# Mutating a nanobody against a UPF0033 domain-containing protein

The target is a UPF0033 domain-containing protein from Gammaproteobacteria.

Target sequence: MSQDITDATNPAVFIDAKGLKCPMPVIKLQQAIRTQPNGQVVAIECTDLSAEKDIGSWCRVNKHEFIKVESCDFGIICWVKVIKLTAP

Starting nanobody sequence: EVQLVESGGGVVQPGGSLRLSCAASGFTLPIDTMYWYRQAAGIERELIASISYGGTPRYVDSVKGRFTISRDNSENTMYLQMNSLRAEDTGLYYCAAITPIEGLPNTFLMYWGQGTLVTVSS

Here is the predicted structure of the unmutated complex.
């Protein structure tokens, strides 16, 4: 019900992708996620507005949770939760 | 110990003003961008304003013209001047800041304060 993007005990990893055009924001996100544990929240700042669609599609294919997008003067911030669950 | 401590919250009538502060301490690297977020009961935390190291402010539409963000890099302190307050501005206001992770390009760790409560009611 209530979403908690971050809290003081689980800080988010933040990626600066401002000024980059597709596909670079997705590539930066993919690189960052490789070293992150299951459940890690990652935020990425983008000026290219098409990054929302690209990141959303990438998360769907890769089974990560696309939490939300925030709009602001420079563009957007996309919030993703890393999902790395494996079946026994 | 890295800390962000918000202050200046309180109870104010509609149309009133408040000035929030966020004091940062314990950082060994320069703080890049600082943010104000707010959270009303029952909704997710939302970005309302940010300010770059160089002092460039950014706002969401709902607060433009009413709120002013600023920072003092020599004091590692950020401020939010809130004017023309409305009932919908009621909520817990969080300071957030990002700083580089040593050895990692374009990657930052985001720190949060504990929040300061703003209540706008008559």

All structures and binding outcomes described here are computed predictions, not measurements.

## Design 1: N106G/F108K

The predicted effect of N106G/F108K is negative against the starting nanobody, which serves as the reference until a design improves on it. In the binder's CDR3, Asn106 and Phe108 form backbone hydrogen bonds with target Asp16 and Phe14 respectively, and the Phe108 ring rests against both. The variant has no reliable pose, so lost packing and glycine's flexibility are only possible causes.

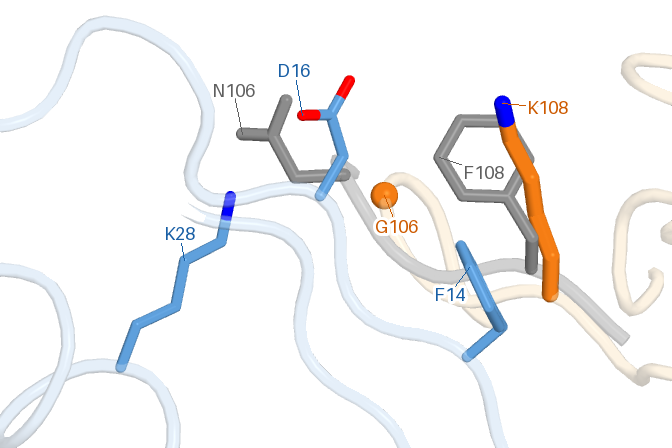
N106G/F108K near target Phe14, Asp16 and Lys28, with old side chains in gray, new ones in orange and target residues in blue. Only one of the repeated predictions is pictured each time, with dashes for its possible hydrogen bonds; the text goes by what most predictions agree on, which may be fewer bonds.

## Design 2: N106G/F108W

N106G/F108W also has a negative predicted effect. Binder position 108 stays aromatic beside target Phe14, yet the nanobody cannot be placed with confidence. The shared glycine may loosen the loop, although tryptophan could also be too large.

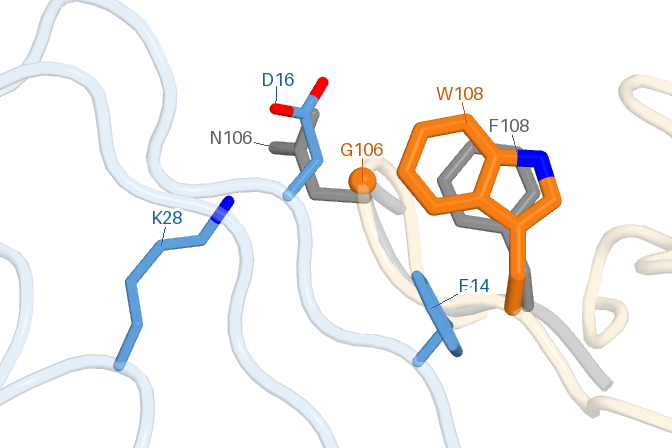
N106G/F108W beside target Phe14, Asp16 and Lys28.

## Design 3: M110V

For M110V, the prediction is negative. Met110 in CDR3 pairs its backbone with target Ala12 and packs against target Phe14. The new pose is uncertain, but short, branched valine probably cannot match methionine's reach.

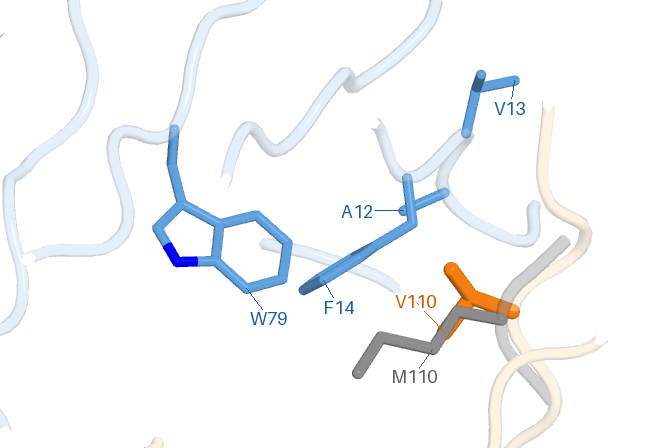
M110V overlaid on the reference pose, with target Ala12, Val13, Phe14 and Trp79.

## Design 4: R58A

R58A has a strongly positive predicted effect and becomes the reference. Arg58 in CDR2 lies against target Asp73 and Phe74, whereas alanine only grazes that loop. The contacts alone do not explain the gain; perhaps a long, charged side chain is costly to accommodate here.

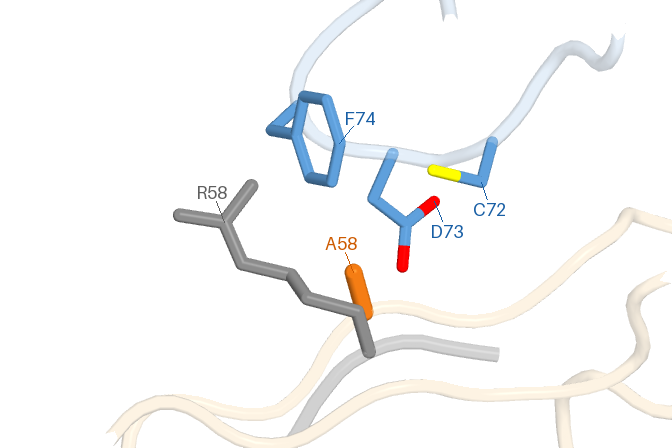
R58A next to target Cys72, Asp73 and Phe74.

## Design 5: Y35D/Y59R

With Y35D/Y59R, the predicted effect is strongly negative. Tyr35 in CDR1 packs against target Phe14 and hydrogen bonds to target Glu45, while Tyr59 in CDR2 has backbone hydrogen bonds with target Asp73. No dependable pose emerges. Aspartate would remove a ring and might repel Glu45, but either mutation could be responsible.

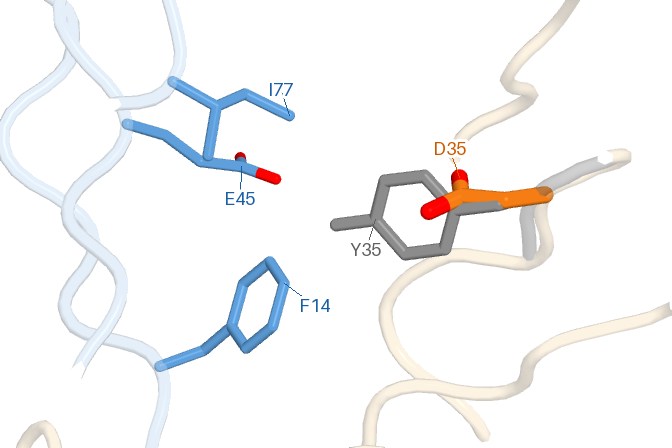
Y35D overlaid on the reference pose, with target Phe14, Glu45 and Ile77.

## Design 6: S50Y/F108E

S50Y/F108E comes out strongly negative in the prediction. Ser50 in CDR2 just brushes target Phe74, and binder Phe108 rests on target Phe14. The variant's placement is unresolved. Tyrosine may crowd the first site, while glutamate would bring a like charge near target Asp16.

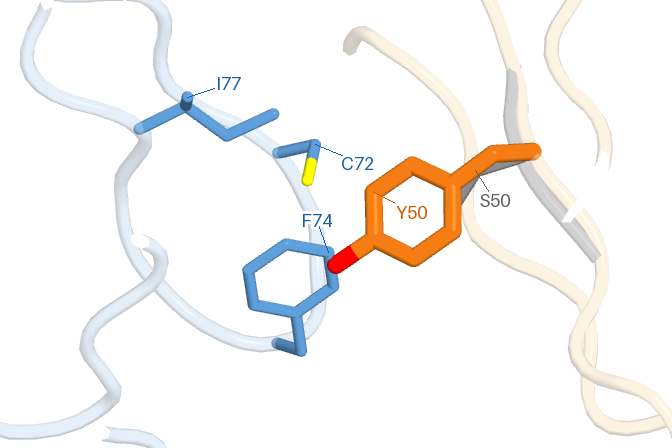
S50Y superimposed on the reference pose, near target Cys72, Phe74 and Ile77.

## Design 7: A58R/F108Y

The predicted effect of A58R/F108Y is roughly neutral, and the reference stays. Binder Arg58 again contacts target Phe74, and Tyr108 keeps the backbone bond and packing with target Phe14. Elsewhere, binder Tyr111 gains contact with target Pro11, while binder Tyr35 and Leu47 lose their respective contacts with target Glu45 and Cys72. Since this design undoes a strongly favorable mutation, Tyr108 appears to compensate.

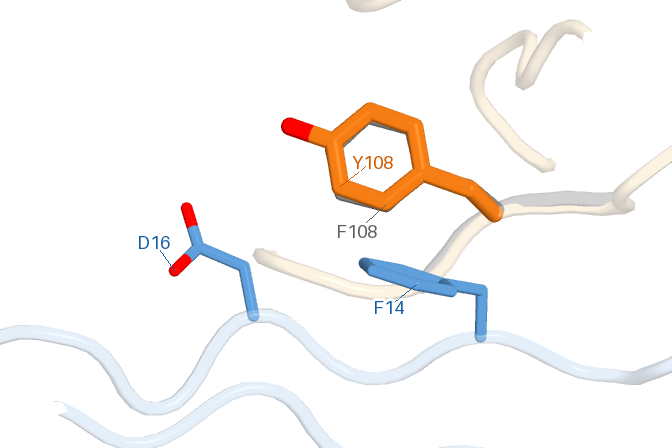
F108Y beside target Phe14 and Asp16.

## Design 8: F108R

F108R alone gives a negative predicted effect. Binder Arg108 keeps the backbone bond to target Phe14 but loses the packing that the ring supplied. Binder Thr107 now settles against target Val13, apparently without making up the difference.

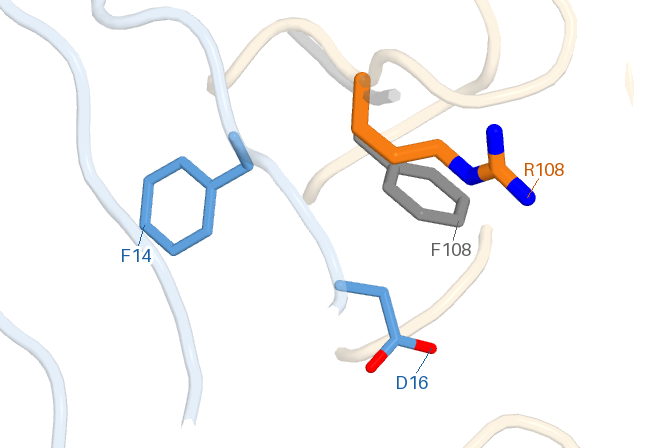
F108R with target Phe14 and Asp16.

## Design 9: Y59L

A large negative effect is predicted for Y59L. Binder Tyr59 engages target Asp73 through backbone hydrogen bonds, which leucine could in principle keep, so these contacts do not explain why the pose becomes unreliable. The aromatic ring may help hold this stretch of CDR2 in shape.

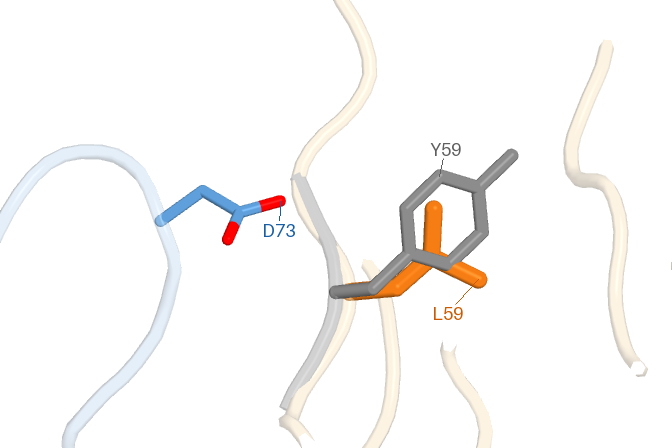
Y59L overlaid on the reference pose, beside target Asp73.

## Design 10: A58R/F108H

A58R/F108H has a strongly negative predicted effect. It returns arginine to the vicinity of target Phe74 and replaces the ring lying on target Phe14, leaving no trustworthy pose. Histidine, smaller and less hydrophobic, seems unable to offset the reversion as tyrosine does in design 7.

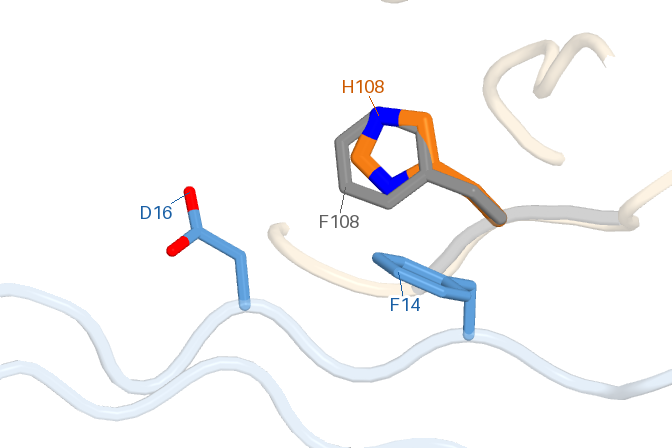
F108H near target Phe14 and Asp16.

## Design 11: I98Y/M110L

For I98Y/M110L, the computed effect is strongly negative. Ile98 and Met110 in CDR3 both press against target Phe14, and the variant has no settled position. A bulkier residue and a differently branched one may spoil the fit around that ring.

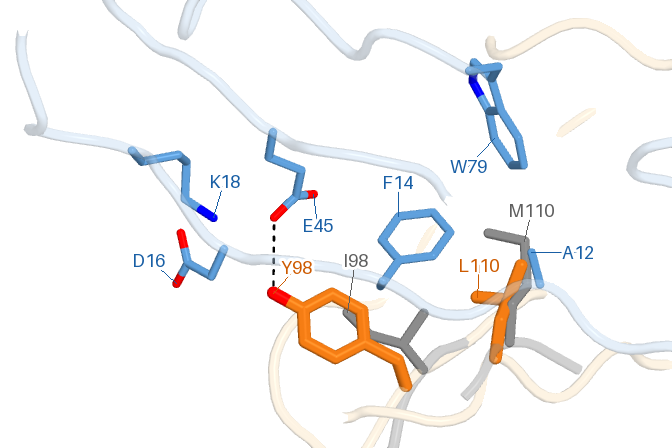
I98Y/M110L among target Ala12, Phe14, Glu45 and Trp79.

## Design 12: I98M/T107Y

I98M/T107Y is likewise predicted to have a large negative effect. In the reference, binder Ile98 packs against target Phe14, while Thr107 only skims target Val13 and Phe14. Without a credible new pose, the loss of isoleucine's rigid shape and the bulk of tyrosine are both plausible causes.

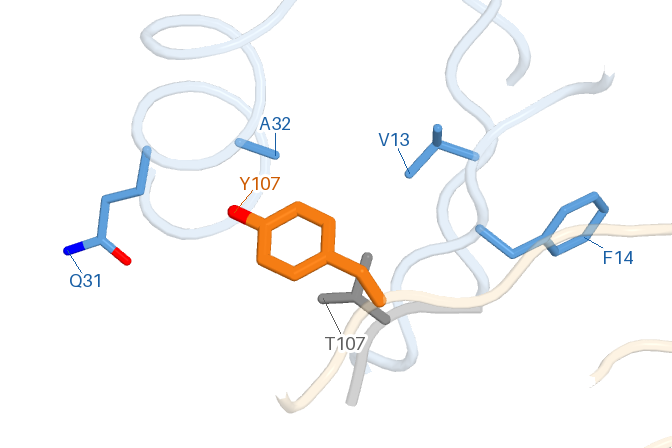
T107Y near target Val13, Phe14, Gln31 and Ala32.

## Design 13: Y35F/T107K

The prediction for Y35F/T107K is strongly negative. Phenylalanine lacks the hydroxyl that lets binder Tyr35 bond to target Glu45, and lysine would put a charge beside hydrophobic target Val13. Either could matter, and the modelled complex is too uncertain to separate them.

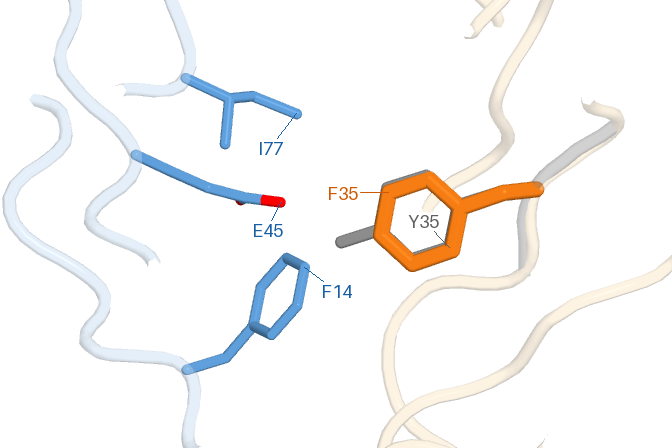
Y35F placed on the reference pose, with target Phe14, Glu45 and Ile77.

## Design 14: I98Y/M110Y

I98Y/M110Y produces a strongly negative predicted effect. Both binder side chains originally lie against target Phe14, and no convincing pose survives their replacement. The space may be too tight for added rings, although I98Y, shared with design 11, is never tested alone.

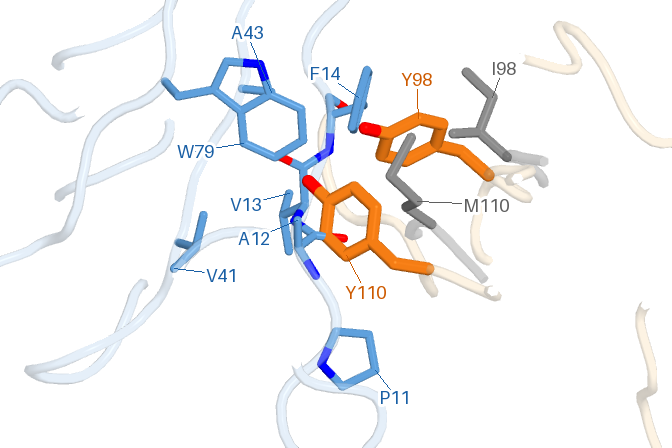
I98Y/M110Y overlaid on the reference pose, with target Pro11, Ala12, Phe14 and Trp79.

## Design 15: Y59H/F108V

With Y59H/F108V, the predicted effect is again strongly negative. The original residues form backbone bonds with target Asp73 and Phe14, and the variant cannot be placed reliably. Histidine may support CDR2 poorly, and valine offers less packing surface than phenylalanine.

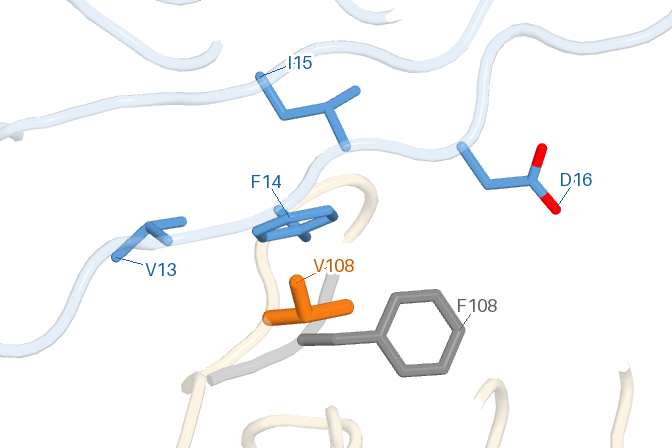
F108V superimposed on the reference pose, along target Val13, Phe14, Ile15 and Asp16.

## Design 16: Y59F/T107L

Y59F/T107L has a positive predicted effect, and both mutations join R58A in the reference. Binder Phe59 preserves the backbone bonds with target Asp73, so the hydroxyl seems dispensable. Leu107 packs against target Val13, which threonine only skimmed, although binder Asn106 loses its backbone bond to target Asp16. The added hydrophobic contact is a plausible source of the gain, but neither mutation is isolated.

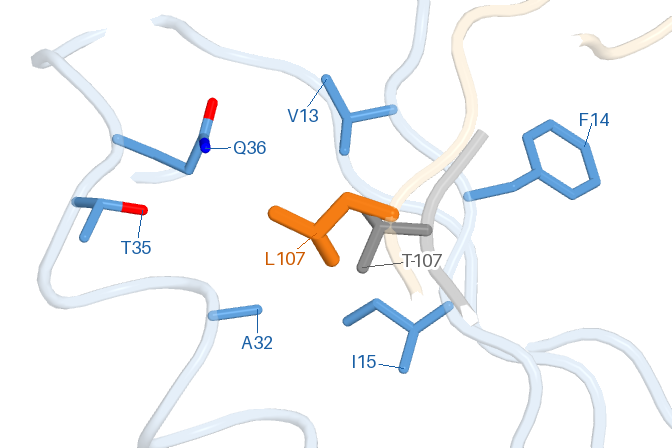
T107L among target Val13, Phe14, Ile15, Ala32, Thr35 and Gln36.

## Design 17: S50Y

On its own, S50Y has a large negative predicted effect. Binder Ser50 makes only glancing contact with target Phe74, and tyrosine leaves the pose undetermined. This supports the idea from design 6 that there is little room here.

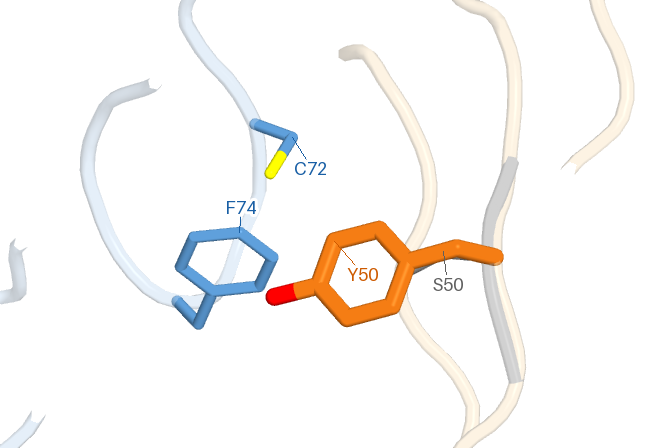
S50Y overlaid on the reference pose, beside target Cys72 and Phe74.

## Design 18: E102K/F108R

The predicted effect of E102K/F108R is positive, making this the reference. Binder position 102 has no stable target contact as either glutamate or lysine. Arg108 retains the backbone bond to target Phe14 and gives up the packing, just as in design 8, where the effect is negative.

These contacts do not explain the difference. The shift toward positive charge may suit acidic target residues such as Asp16, or binder Leu107 may make the neighboring ring less necessary.

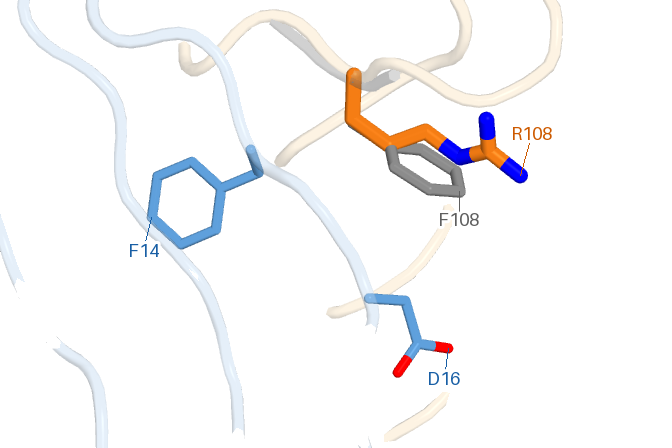
F108R next to target Phe14 and Asp16.

## Design 19: S50D/F59Y

S50D/F59Y is strongly negative in the prediction. The mutated positions face target Phe74 and Asp73 respectively, and the variant has no reliable pose. Because binder Tyr59 is compatible with earlier references, suspicion falls mainly on Asp50, whose charge may be poorly tolerated beside an aromatic ring.

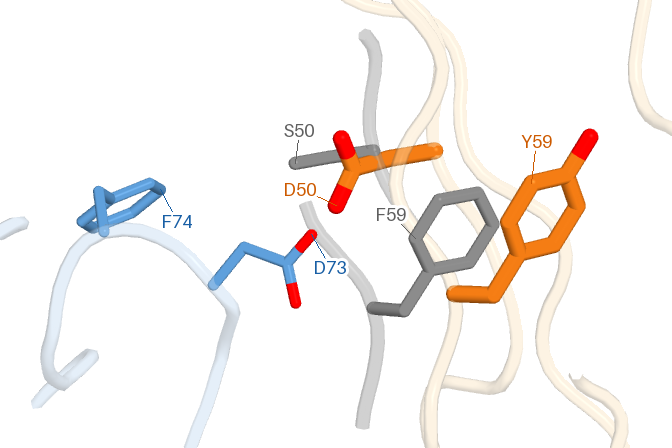
S50D/F59Y near target Asp73 and Phe74.

## The resulting nanobody: R58A/Y59F/E102K/T107L/F108R

Design 18 is the best overall. Its accumulated mutations have a strongly positive predicted effect relative to the start, and its interface is modelled with confidence.

Final sequence: EVQLVESGGGVVQPGGSLRLSCAASGFTLPIDTMYWYRQAAGIERELIASISYGGTPAFVDSVKGRFTISRDNSENTMYLQMNSLRAEDTGLYYCAAITPIKGLPNLRLMYWGQGTLVTVSS

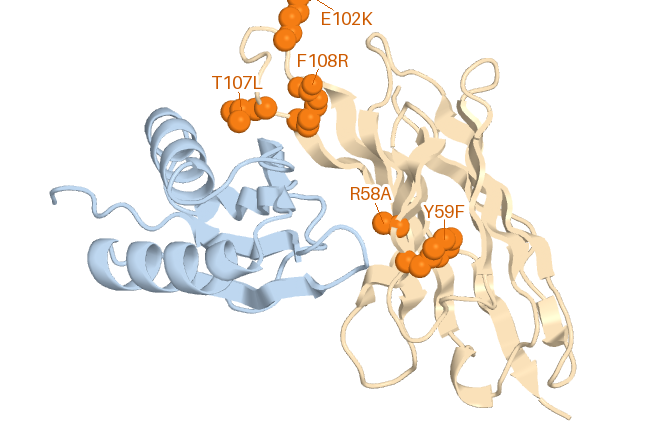
The final complex, with the target in pale blue, the binder in pale orange and side chains that differ from the start as orange spheres.

## What this target wants from a binder

The predictions favor a CDR3 that pairs its backbone with the target strand carrying Ala12 and Phe14, through binder positions 110 and 108. Around target Phe14, they favor keeping binder Tyr35, Ile98 and Met110, with Tyr35 also bonding to target Glu45; of these, only Met110 is tested alone. Hydrophobic Leu107 appears to suit target Val13. Binder position 108 depends on context: phenylalanine and tyrosine both pack, while arginine is favored only in the design that also carries Phe59, Lys102 and Leu107.

At the target loop from Cys72 to Phe74, the predictions favor a binder with small Ala58, small, neutral Ser50, and phenylalanine or tyrosine at 59. Unmutated binder residues complete the modelled interface: Tyr37 and Leu47 meet target Glu70, Glu44 forms a salt bridge with target Lys68, Arg45 and Trp112 lie against target Thr6, and Ile101 and Leu109 touch target Val13 and Pro11 respectively.

The clearest binder substitutions to avoid, according to the predictions, are tyrosine at 50, leucine at 59 and valine at 110. Paired mutations also argue, less directly, against aspartate at 35 or 50, tyrosine at 98 and glycine at 106.